Target, a DMP19 family protein from Bacillota: MGIFDKLFHGNAEKRAQRQWEYMWRLWAEGALPSPYQELLTYDSEMQDGGHLQFFLNSEIRAYNMFSVMAQLKEVLPEGLADNVANAYRAYCRLGVDVNDDNSIAEALEEAPLVSYDSYYFEHEEELIDLLEAYAAAL
Starting design, a 68-residue minibinder: GLEDIRELALNGVEMIPPDLAEIREEFRRRIREAKTPEELLALVEEMVDYSSPVRFIRRQVKRKIEEL

The two are predicted to dock like this:
Amino acid sequence: MGIFDKLFHGNAEKRAQRQWEYMWRLWAEGALPSPYQELLTYDSEMQDGGHLQFFLNSEIRAYNMFSVMAQLKEVLPEGLADNVANAYRAYCRLGVDVNDDNSIAEALEEAPLVSYDSYYFEHEEELIDLLEAYAAAL
Amino acid sequence: GLEDIRELALNGVEMIPPDLAEIREEFRRRIREAKTPEELLALVEEMVDYSSPVRFIRRQVKRKIEEL
């Protein structure tokens, strides 16, 4: 690789890093359009506490879950989209009372959605590819 | 090479929230002291726990290691 190729590739890497950081900054400001605001929120919650945290926080914040799930289905690859839909159905069957700290603590201890979390992390590279592609287009 | 990977790892520190200044400085010190690409990757893996956007850096470091 010649000196011009090294300079060109180095600049491309730095630009990709800046666009990645910019995407996360826009997300933190609530400034991304759907479905990407929802996608980054889902990814951020998954990295912090998995599906259970995502659904609990979404219910606490009174998000329209029909809309959120539709947005995630629109943007996620089919396997990941099916996984989060199945996780949500399982969450709803738990009957967690978000106004009861004991109900929340019990659900967290039971870790009832771990298989859906495992699927997400097993396919995480597909998600990161999607996020990098979006960041590159900003 | 090793110094390219070290530079990437240092860029990862900048993705850790600035209010965790002591954690950021400890990672910088450990990154500067690291002697192998594998040590640098392990440090980047630790940083992901403080800031999930560091996953971008982890991918770049892994790719650089495969090129060795």
């Amino acid at each position: 690789m010649g000196i011009f190729d090294k300079l060109f590739h180095g600049n491309a890497e730095k630009r990709a890093q800046r666009q990645w950081e910019y995407m996360w900054r826009l997300w933190a400001e609530g400034a991304l359009p759907s479905p990407y605001q929802e996608l980054l929120t889902y990814d951020s919650e998954m990295q912090d506490g998995g599906h259970l945290q995502f659904f609990l926080n979404s219910e606490i914040r009174a998000y329209n879950m029909f809309s959120v799930m539709a947005q995630l289905k629109e943007v996620l690859p089919e396997g990941l989209a099916d996984n989060v839909a199945n996780a949500y159905r399982a969450y709803c069957r738990l009957g967690v009372d978000v106004n009861d700290d004991n109900s929340i603590a019990e659900a967290l201890e039971e870790a009832p959605l771990v298989s859906y979390d495992s699927y997400y992390f097993e396919h995480e590279e597909e998600l990161i590819d999607l996020l990098e592609a979006y960041a590159a287009a900003l | 090479g090793l110094e390219d990977i070290r530079e990437l790892a240092l860029n990862g520190v900048e993705m850790i929230p600035p209010d965790l200044a002591e954690i950021r400085e400890e990672f910088r010190r450990r990154i500067r002291e690291a002697k192998t690409p594998e040590e640098l990757l392990a440090l980047v893996e630790e940083m992901v726990d403080y800031s999930s956007p560091v996953r971008f850096i982890r991918r770049q470091v892994k790719r650089k290691i495969e090129e060795l």

The site is a helical surface on the target with two characters. One part is rich in acids: Glu13, Asp43, Glu124, Glu125, Asp129 and Glu132. The other offers the broad aromatic faces of Trp20 and Trp24, with Gln17, Glu21 and Gln47 close by.

The starting binder meets it mostly with helix 4. Binder Arg55 forms salt bridges with Asp43 and Glu124, Arg59 with Glu125, Asp129 and Glu132, and Lys64 with Glu13. Phe56 lies against Ala16, Gln17, Trp20 and Glu132. Ser52 touches Gln47, while Pro53 rests on Trp24 and its backbone hydrogen-bonds to Trp20. From helix 1, Asn11 hydrogen-bonds to Gln17 and Met15 sits against Gln17, Trp20 and Glu21.

Every structure and every binding effect here comes from a structure prediction model's scoring of the interface; nothing was measured. Each design is compared with the incumbent, the best design so far, and replaces it only if predicted to be better.

## Design 1: p.Ser52Val

p.Ser52Val — predicted effect: neutral for binding, so the incumbent stays. Ser52, on helix 4, touches only the target's Gln47. Valine keeps that contact and adds Trp24, as a greasier side chain might. Elsewhere, though, binder Asn11 loses its contacts with Gln17, and Lys64 loses its salt bridge with Glu13. Those losses may offset the gain.

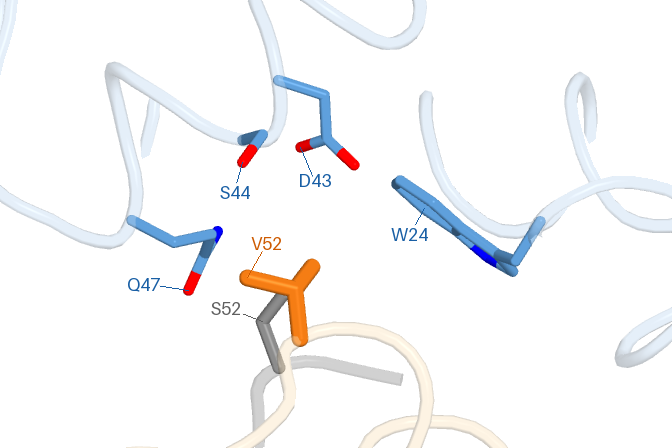
p.Ser52Val, with the old side chain in gray, the new one in orange and target residues Trp24, Asp43, Ser44 and Gln47 in blue. In every panel, a dashed line is a polar contact in that particular model; some don't hold up in repeat predictions, and the text doesn't count them.

## Design 2: p.Asn11His + p.Arg63Gln

Looking at p.Asn11His + p.Arg63Gln, the predicted binding verdict is strongly unfavorable, and the incumbent stays. In the incumbent, Asn11 on helix 1 hydrogen-bonds to the target's Gln17 and lies against it, while Arg63 on helix 4 has no lasting contact. The model can't place the changed binder reliably, so there are no new contacts to compare. Histidine's different shape and size may suit the spot beside Gln17 poorly, but the two changes aren't separated.

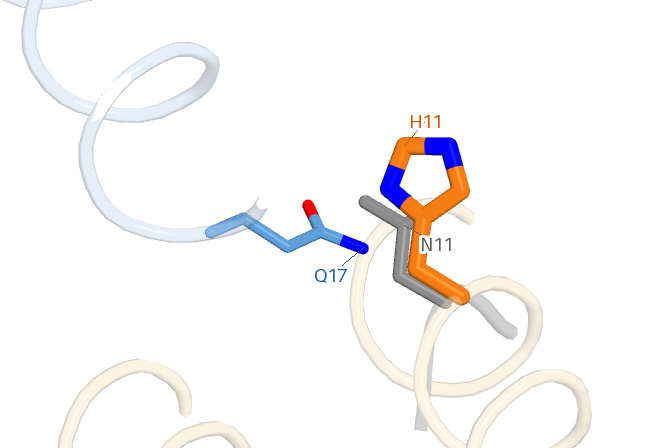
p.Asn11His beside target residue Gln17.

## Design 3: p.Asn11Asp + p.Pro53Glu

In terms of predicted binding, p.Asn11Asp + p.Pro53Glu is an improvement over the incumbent, and it becomes the new one. Asp11 keeps both the hydrogen bond and the packing that Asn11 had with the target's Gln17. At position 53, on helix 4, the backbone hydrogen bond to Trp20 survives, and the glutamate side chain touches Trp20 as well as Trp24. Binder Arg59 also gains a hydrogen bond to the backbone of Glu125, while Met15 loses Gln17. The extra contacts may help, but the gain belongs to the pair, since neither change was tried alone.

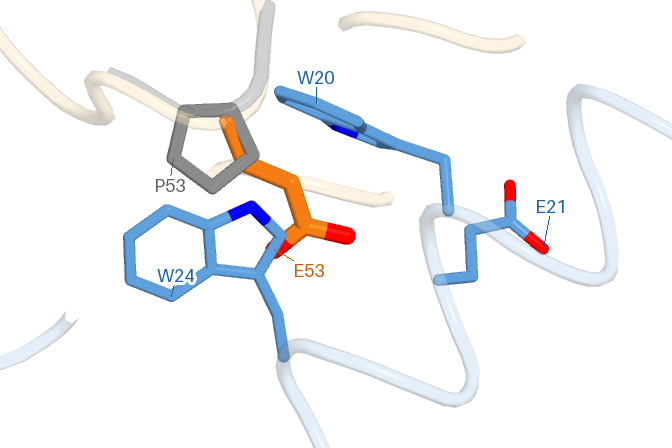
p.Pro53Glu near target residues Trp20, Glu21 and Trp24.

## Design 4: p.Ser52Lys + p.Arg59Leu

On this prediction, p.Ser52Lys + p.Arg59Leu would make binding much weaker, so the incumbent stays. Ser52 touches Gln47. Arg59 does far more: salt bridges to the target's Glu125, Asp129 and Glu132, a hydrogen bond to the backbone of Glu125, and packing on Ile128. The model finds no dependable arrangement for the new pair. Leucine has no charge with which to answer three acids, which is a likely part of the problem, though the lysine could contribute too.

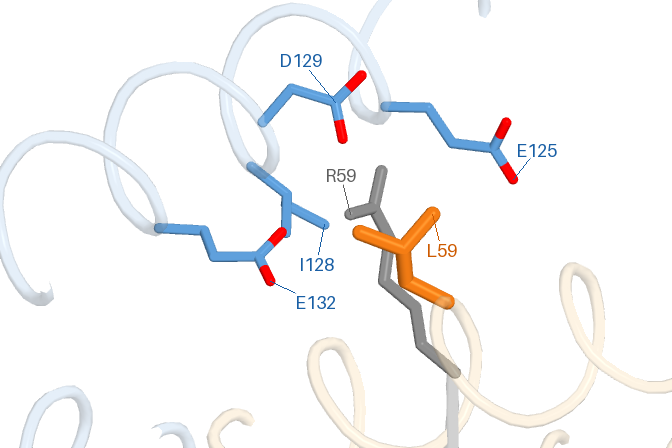
p.Arg59Leu among target residues Glu125, Ile128, Asp129 and Glu132.

## Design 5: p.Arg55Gln + p.Phe56Leu

Binding of the binder after p.Arg55Gln + p.Phe56Leu is predicted to be far worse than that of the incumbent, which is kept. These neighbors on helix 4 do different jobs. Arg55 bridges the target's Asp43 and Glu124 and lies along Gln47 and Ile128; Phe56 covers Ala16, Gln17, Trp20 and Glu132. With both changed, the model has no reliable placement to offer. Glutamine is polar but uncharged, so it can't replace the salt bridges. How much the leucine matters can't be told from this design.

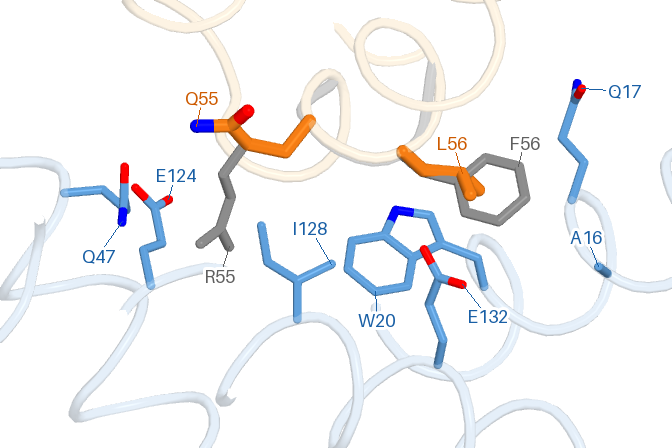
p.Arg55Gln + p.Phe56Leu laid onto the earlier design's pose, with target residues Ala16, Gln17, Trp20, Gln47, Glu124, Ile128 and Glu132.

## Design 6: p.Arg55Tyr

p.Arg55Tyr — predicted effect: strongly unfavorable for binding, and the incumbent stays. This time position 55 changes alone. Arginine's salt bridges with the target's Asp43 and Glu124 are at stake, along with its packing on Gln47 and Ile128. Again the model can't settle the binder on the target. Tyrosine is large enough to fill space but carries no positive charge, and this acidic spot probably needs one.

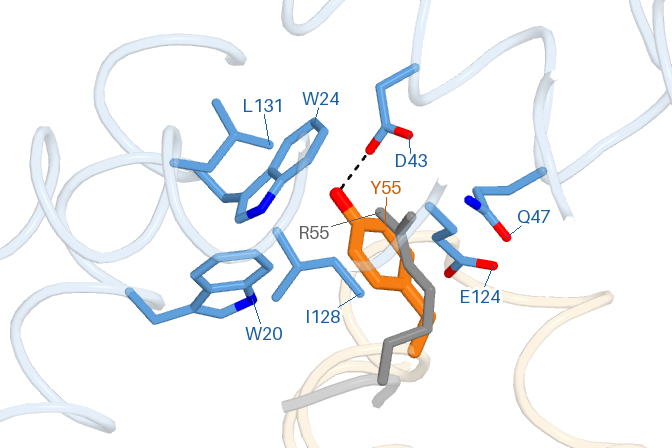
p.Arg55Tyr near target residues Trp20, Trp24, Asp43, Gln47, Glu124, Ile128 and Leu131.

## Design 7: p.Ser52Pro

Looking at p.Ser52Pro, the predicted verdict is favorable, and this design becomes the incumbent. Ser52 reaches only Gln47 on the target; Pro52 touches both Gln47 and Trp24. A nonpolar ring against tryptophan is a sensible match. Yet valine made the same two contacts in the starting design without a predicted gain, so contacts alone don't explain why proline does better.

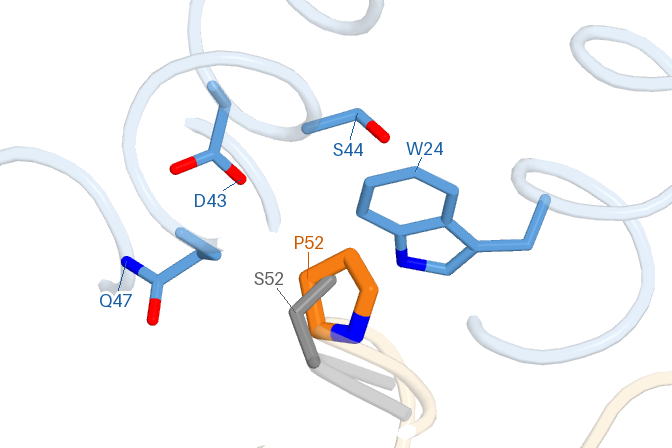
p.Ser52Pro beside target residues Trp24, Asp43, Ser44 and Gln47.

## Design 8: p.Arg55Ala

In terms of predicted binding, p.Arg55Ala is a large step backward from the incumbent, which stays. Position 55 is tested alone again, now with a side chain cut down to a single methyl group. Alanine can neither pair with Asp43 and Glu124 nor span the distance to Gln47 and Ile128 as arginine does. The model gives no trustworthy pose, so the lost contacts are the only clue. They point the same way as tyrosine did: charge seems to matter here.

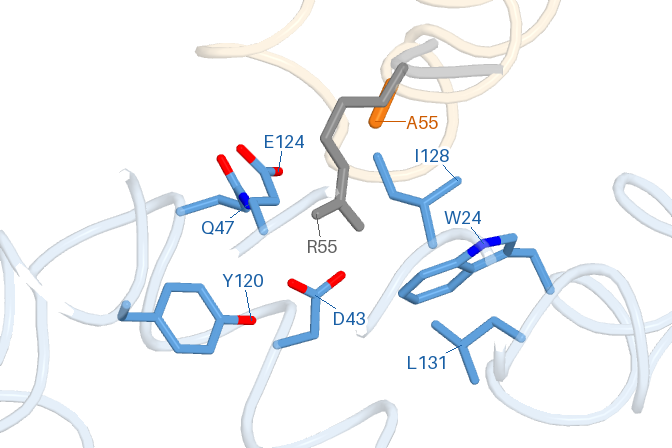
p.Arg55Ala near target residues Trp24, Asp43, Gln47, Tyr120, Glu124, Ile128 and Leu131.

## Design 9: p.Glu53Gln

On this prediction, p.Glu53Gln would make binding weaker, and the incumbent stays. Gln53 keeps the backbone hydrogen bond to the target's Trp20 and the contact with Trp24, but its side chain no longer touches Trp20. Nearby, binder Pro52 loses Trp24, while Asp11 gains a salt bridge with the target's Lys14. Glutamine is nearly the same size as glutamate, so the missing negative charge is the main difference. No charged partner is seen for Glu53, however, so the contacts leave the result only partly explained.

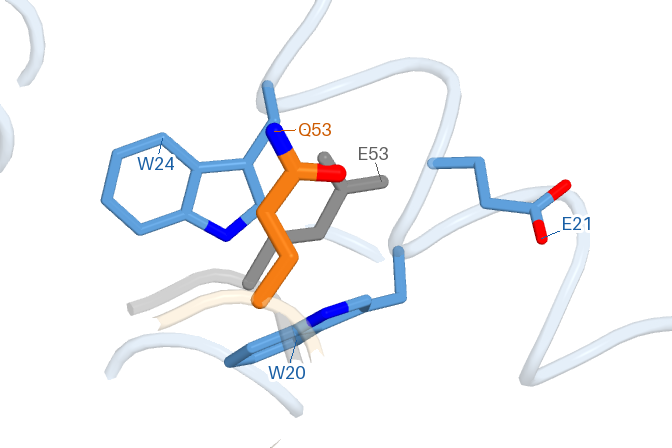
p.Glu53Gln near target residues Trp20, Glu21 and Trp24.

## Design 10: p.Met15Tyr

Binding of the binder after p.Met15Tyr is predicted to be worse than that of the incumbent, which is kept. Met15, on helix 1, now lies against the target's Glu21. Tyrosine stays there and adds a hydrogen bond to the same residue. The cost shows up next door: binder Asp11 no longer packs against Gln17, though its hydrogen bond remains, and Glu53 loses touch with Trp20. Perhaps the bulkier ring unsettles its neighbors by more than one new hydrogen bond repays.

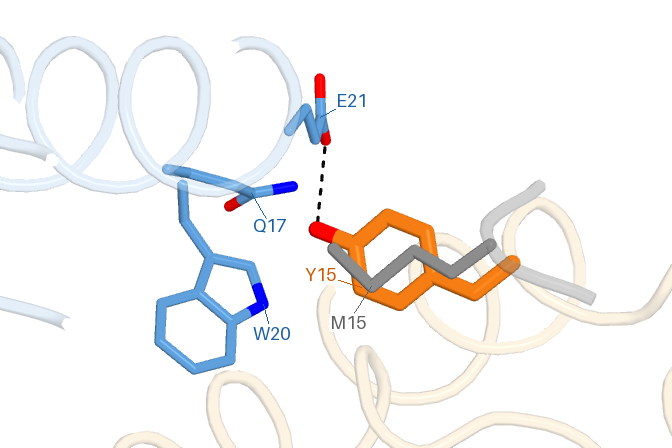
p.Met15Tyr near target residues Gln17, Trp20 and Glu21.

## Design 11: p.Arg55Glu + p.Arg59Tyr

p.Arg55Glu + p.Arg59Tyr — predicted effect: strongly unfavorable for binding, so the incumbent stays. Both arginines face acids on the target: Arg55 meets Asp43 and Glu124, and Arg59 meets Glu125, Asp129 and Glu132. The first change reverses the charge and the second removes it. No dependable pose emerges. Glutamate would be expected to repel the acids that arginine attracts, but this design can't divide the blame between the two positions.

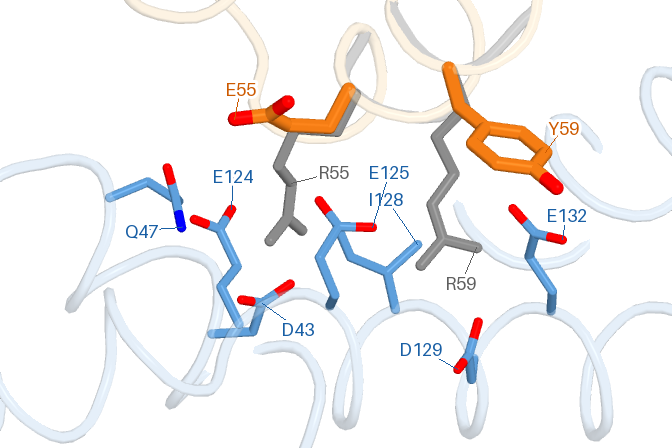
p.Arg55Glu + p.Arg59Tyr laid onto the earlier design's pose, with target residues Asp43, Gln47, Glu124, Glu125, Ile128, Asp129 and Glu132.

## Design 12: p.Arg58Glu

Looking at p.Arg58Glu, the predicted binding verdict is unfavorable, and the incumbent stays. In the incumbent, Arg58 on helix 4 forms a salt bridge with the target's Glu124, the same acid that Arg55 engages. Glu58 keeps no lasting contact with the target, and neighboring Arg59 loses its hydrogen bond to the backbone of Glu125. Like charges repel, which probably explains why the new side chain finds no partner.

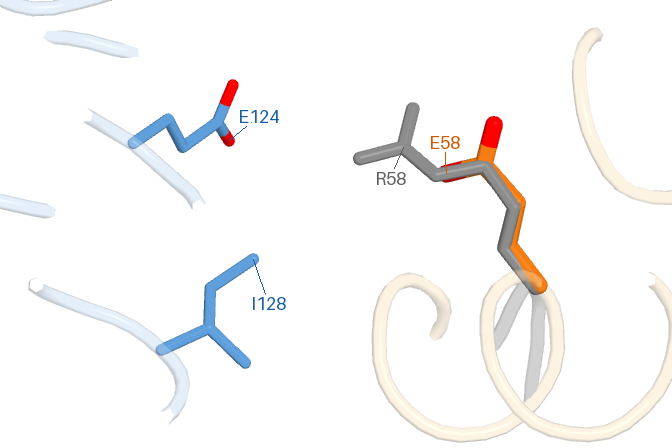
p.Arg58Glu near target residues Glu124 and Ile128.

## Design 13: p.Glu53Phe + p.Arg59Met

In terms of predicted binding, p.Glu53Phe + p.Arg59Met is a large step backward from the incumbent, which stays. Phe53 keeps the backbone hydrogen bond to Trp20 and the packing on Trp24, but loses the side-chain contact with Trp20. Met59 touches only Glu132, with every salt bridge gone. Some contacts appear on helix 1: Leu8 with the target's Glu13, Asp11 with Lys14, and Met15 with Gln17. Pro52 loses Trp24. An uncharged side chain among acids at position 59 is a plausible cause, but phenylalanine's share is unknown.

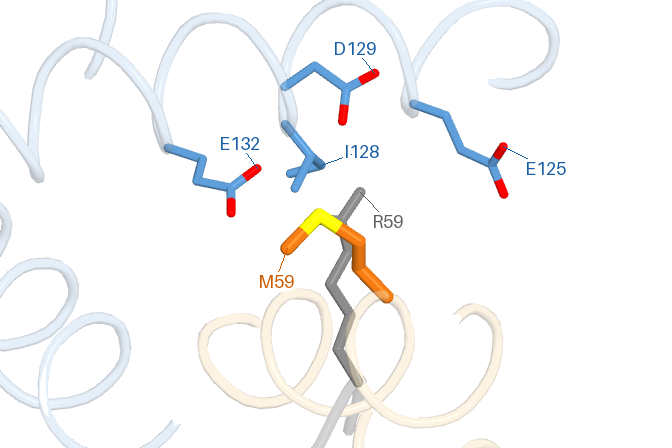
p.Arg59Met among target residues Glu125, Ile128, Asp129 and Glu132.

## Design 14: p.Phe56Ser + p.Arg59Lys

On this prediction, p.Phe56Ser + p.Arg59Lys would make binding much weaker, and the incumbent stays. Ser56 still touches the target's Trp20 and hydrogen-bonds to Glu132, but gives up Ala16 and Gln17. Lys59 keeps salt bridges with Asp129 and Glu132 and loses the one with Glu125, along with the hydrogen bond to that residue's backbone. New salt bridges from binder Asp11 to Lys14 and from Arg63 to Asp129 don't rescue the score. Serine is much smaller than phenylalanine and covers less of the surface, yet either change could be behind the drop.

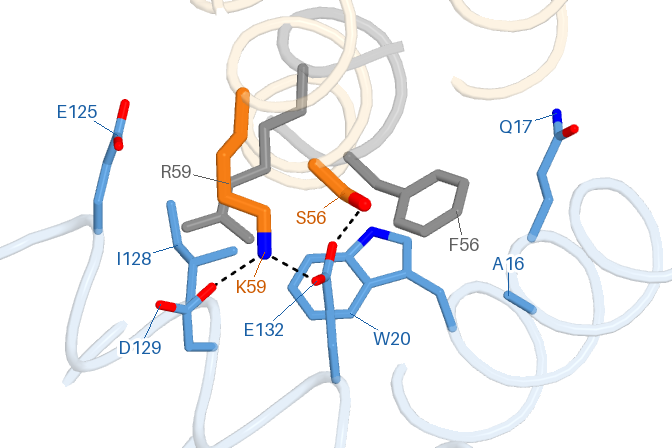
p.Phe56Ser + p.Arg59Lys with target residues Ala16, Gln17, Trp20, Glu125, Ile128, Asp129 and Glu132.

## Design 15: p.Pro52Glu

Binding of the binder after p.Pro52Glu is predicted to be far worse than that of the incumbent, which is kept. On contacts alone this is surprising. Glu52 still touches Trp24 and Gln47, and it adds packing and a hydrogen bond to the target's Ser44. Against that, binder Glu53 loses Trp20 and Arg59 loses its hydrogen bond to the backbone of Glu125. A negative charge close to an acidic stretch of the target may be unwelcome, though the contacts don't prove it.

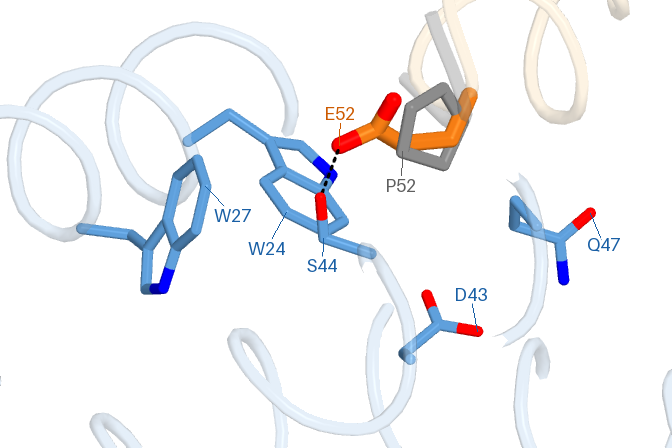
p.Pro52Glu near target residues Trp24, Trp27, Asp43, Ser44 and Gln47.

## Design 16: p.Arg59Lys

p.Arg59Lys — predicted effect: strongly unfavorable for binding, and the incumbent stays. Here the lysine stands alone. It holds its salt bridges with the target's Asp129 and Glu132 but loses Glu125 entirely, along with the packing on Ile128. A new salt bridge from binder Arg63 to Glu13 doesn't make up for it. Both side chains are positive, so charge alone isn't enough; arginine's larger head group can probably serve more partners at once.

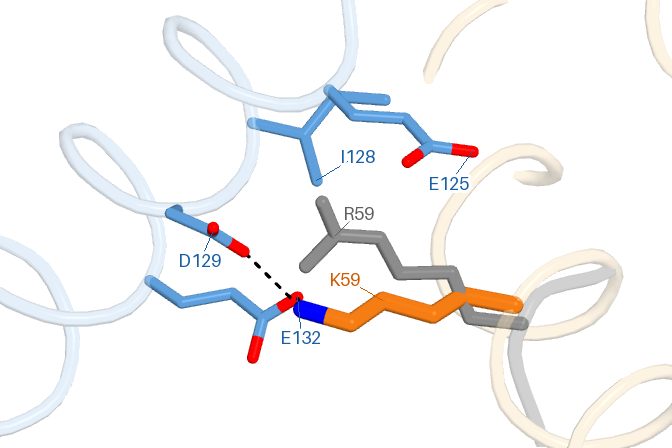
p.Arg59Lys among target residues Glu125, Ile128, Asp129 and Glu132.

## Design 17: p.Phe56Leu

Looking at p.Phe56Leu, the predicted binding verdict is neutral, so the incumbent stays. Leu56 gives up Ala16 but still covers the target's Gln17, Trp20 and Glu132. Around it, Pro52 loses Trp24 and Glu53 loses Trp20, while Leu8, Asp11 and Met15 pick up Glu13, Lys14 and Gln17. Leucine is also nonpolar and fairly large, which may be why it serves about as well. The result makes Arg55 the likelier weak point in the earlier design that changed both positions.

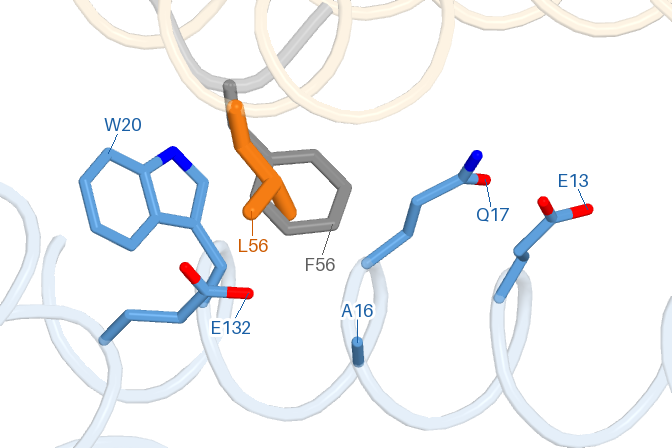
p.Phe56Leu near target residues Glu13, Ala16, Gln17, Trp20 and Glu132.

## Design 18: p.Gln60Arg

In terms of predicted binding, p.Gln60Arg is an improvement over the incumbent, and it takes over. Gln60, on helix 4, makes only slight contact with the target's Glu13. Arg60 forms salt bridges with both Glu13 and Glu132. Binder Lys64 loses its own salt bridge with Glu13, so one partner is partly traded, but the change still brings in Glu132. Placing a positive charge between two acids is a likely reason for the gain.

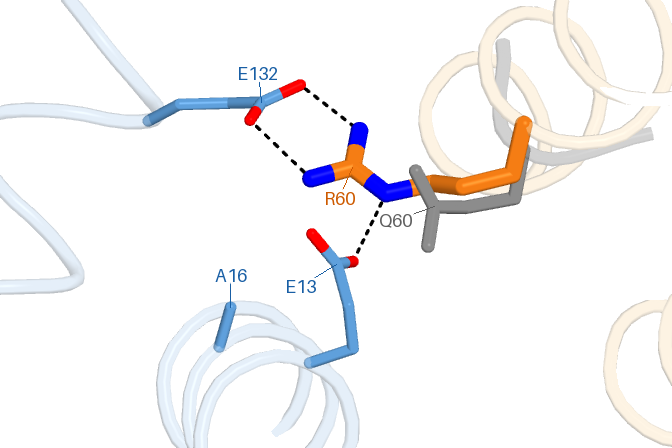
p.Gln60Arg near target residues Glu13, Ala16 and Glu132.

## Design 19: p.Glu53Asp + p.Arg60Asn

On this prediction, p.Glu53Asp + p.Arg60Asn would make binding much weaker, and the incumbent stays. Glu53 contributes its backbone hydrogen bond to Trp20 and side-chain contact with Trp20 and Trp24; Arg60 contributes the salt bridges to Glu13 and Glu132. The model can't place the changed binder with any confidence. Aspartate is shorter than glutamate, and asparagine has no charge to offer the acids. Either loss could matter, and nothing here separates them.

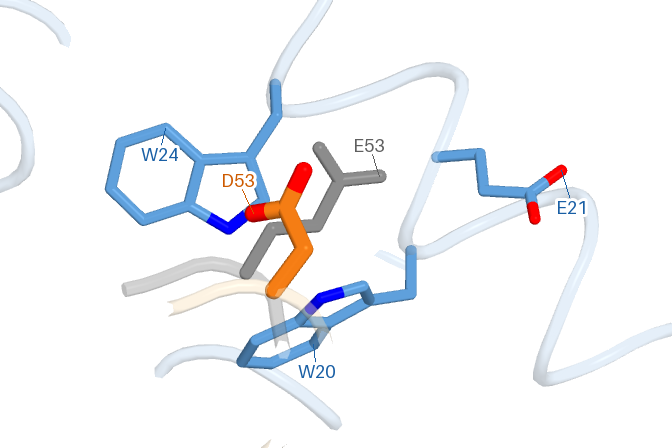
p.Glu53Asp near target residues Trp20, Glu21 and Trp24.

## The design that remains

The overall best carries p.Asn11Asp + p.Ser52Pro + p.Pro53Glu + p.Gln60Arg, and is predicted to bind far better than the starting design.

Final design: GLEDIRELALDGVEMIPPDLAEIREEFRRRIREAKTPEELLALVEEMVDYSPEVRFIRRRVKRKIEEL

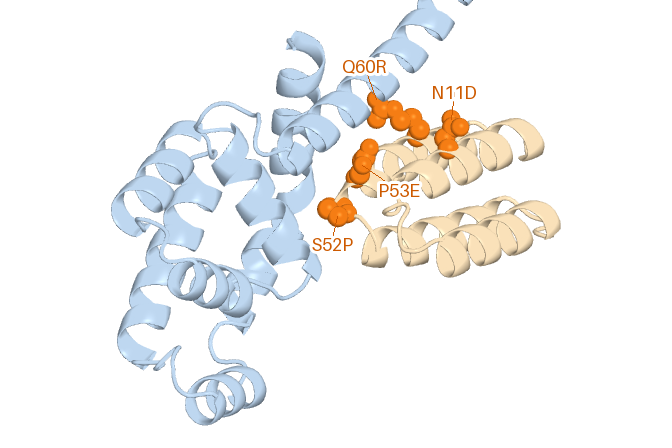
The whole final complex, with the target in pale blue, the binder in pale orange and the side chains that differ from the start as orange spheres.

## What this target wants from a binder

The predictions favor a row of arginines on helix 4 facing the target's acids. Position 55 is the clearest case: tyrosine and alanine each fail badly alone, and glutamine and glutamate fail in pairs. Position 59 is just as strict, since even lysine costs a great deal. Arginine also suits position 60, where it outdoes glutamine, and position 58, where glutamate does worse. Avoid placing neutral or acidic side chains at 55 and 59.

Beside the tryptophans, the predictions favor compact, nonpolar proline at position 52. Valine merely matched the original serine, and glutamate is strongly disfavored against proline. Position 56 wants a sizeable nonpolar side chain: phenylalanine and leucine come out level, while serine was tried only alongside a harmful change at 59.

Glutamate at 53 is preferred to glutamine, for reasons the contacts only partly show. On helix 1, methionine at 15 is preferred to tyrosine. Aspartate at 11 keeps its hold on Gln17, but it arrived together with Glu53, so its own worth remains open.

The broader lesson is that counting contacts can mislead. Several designs gained new ones and were still predicted to bind worse, so ask which contacts a change puts at risk as well as which it adds.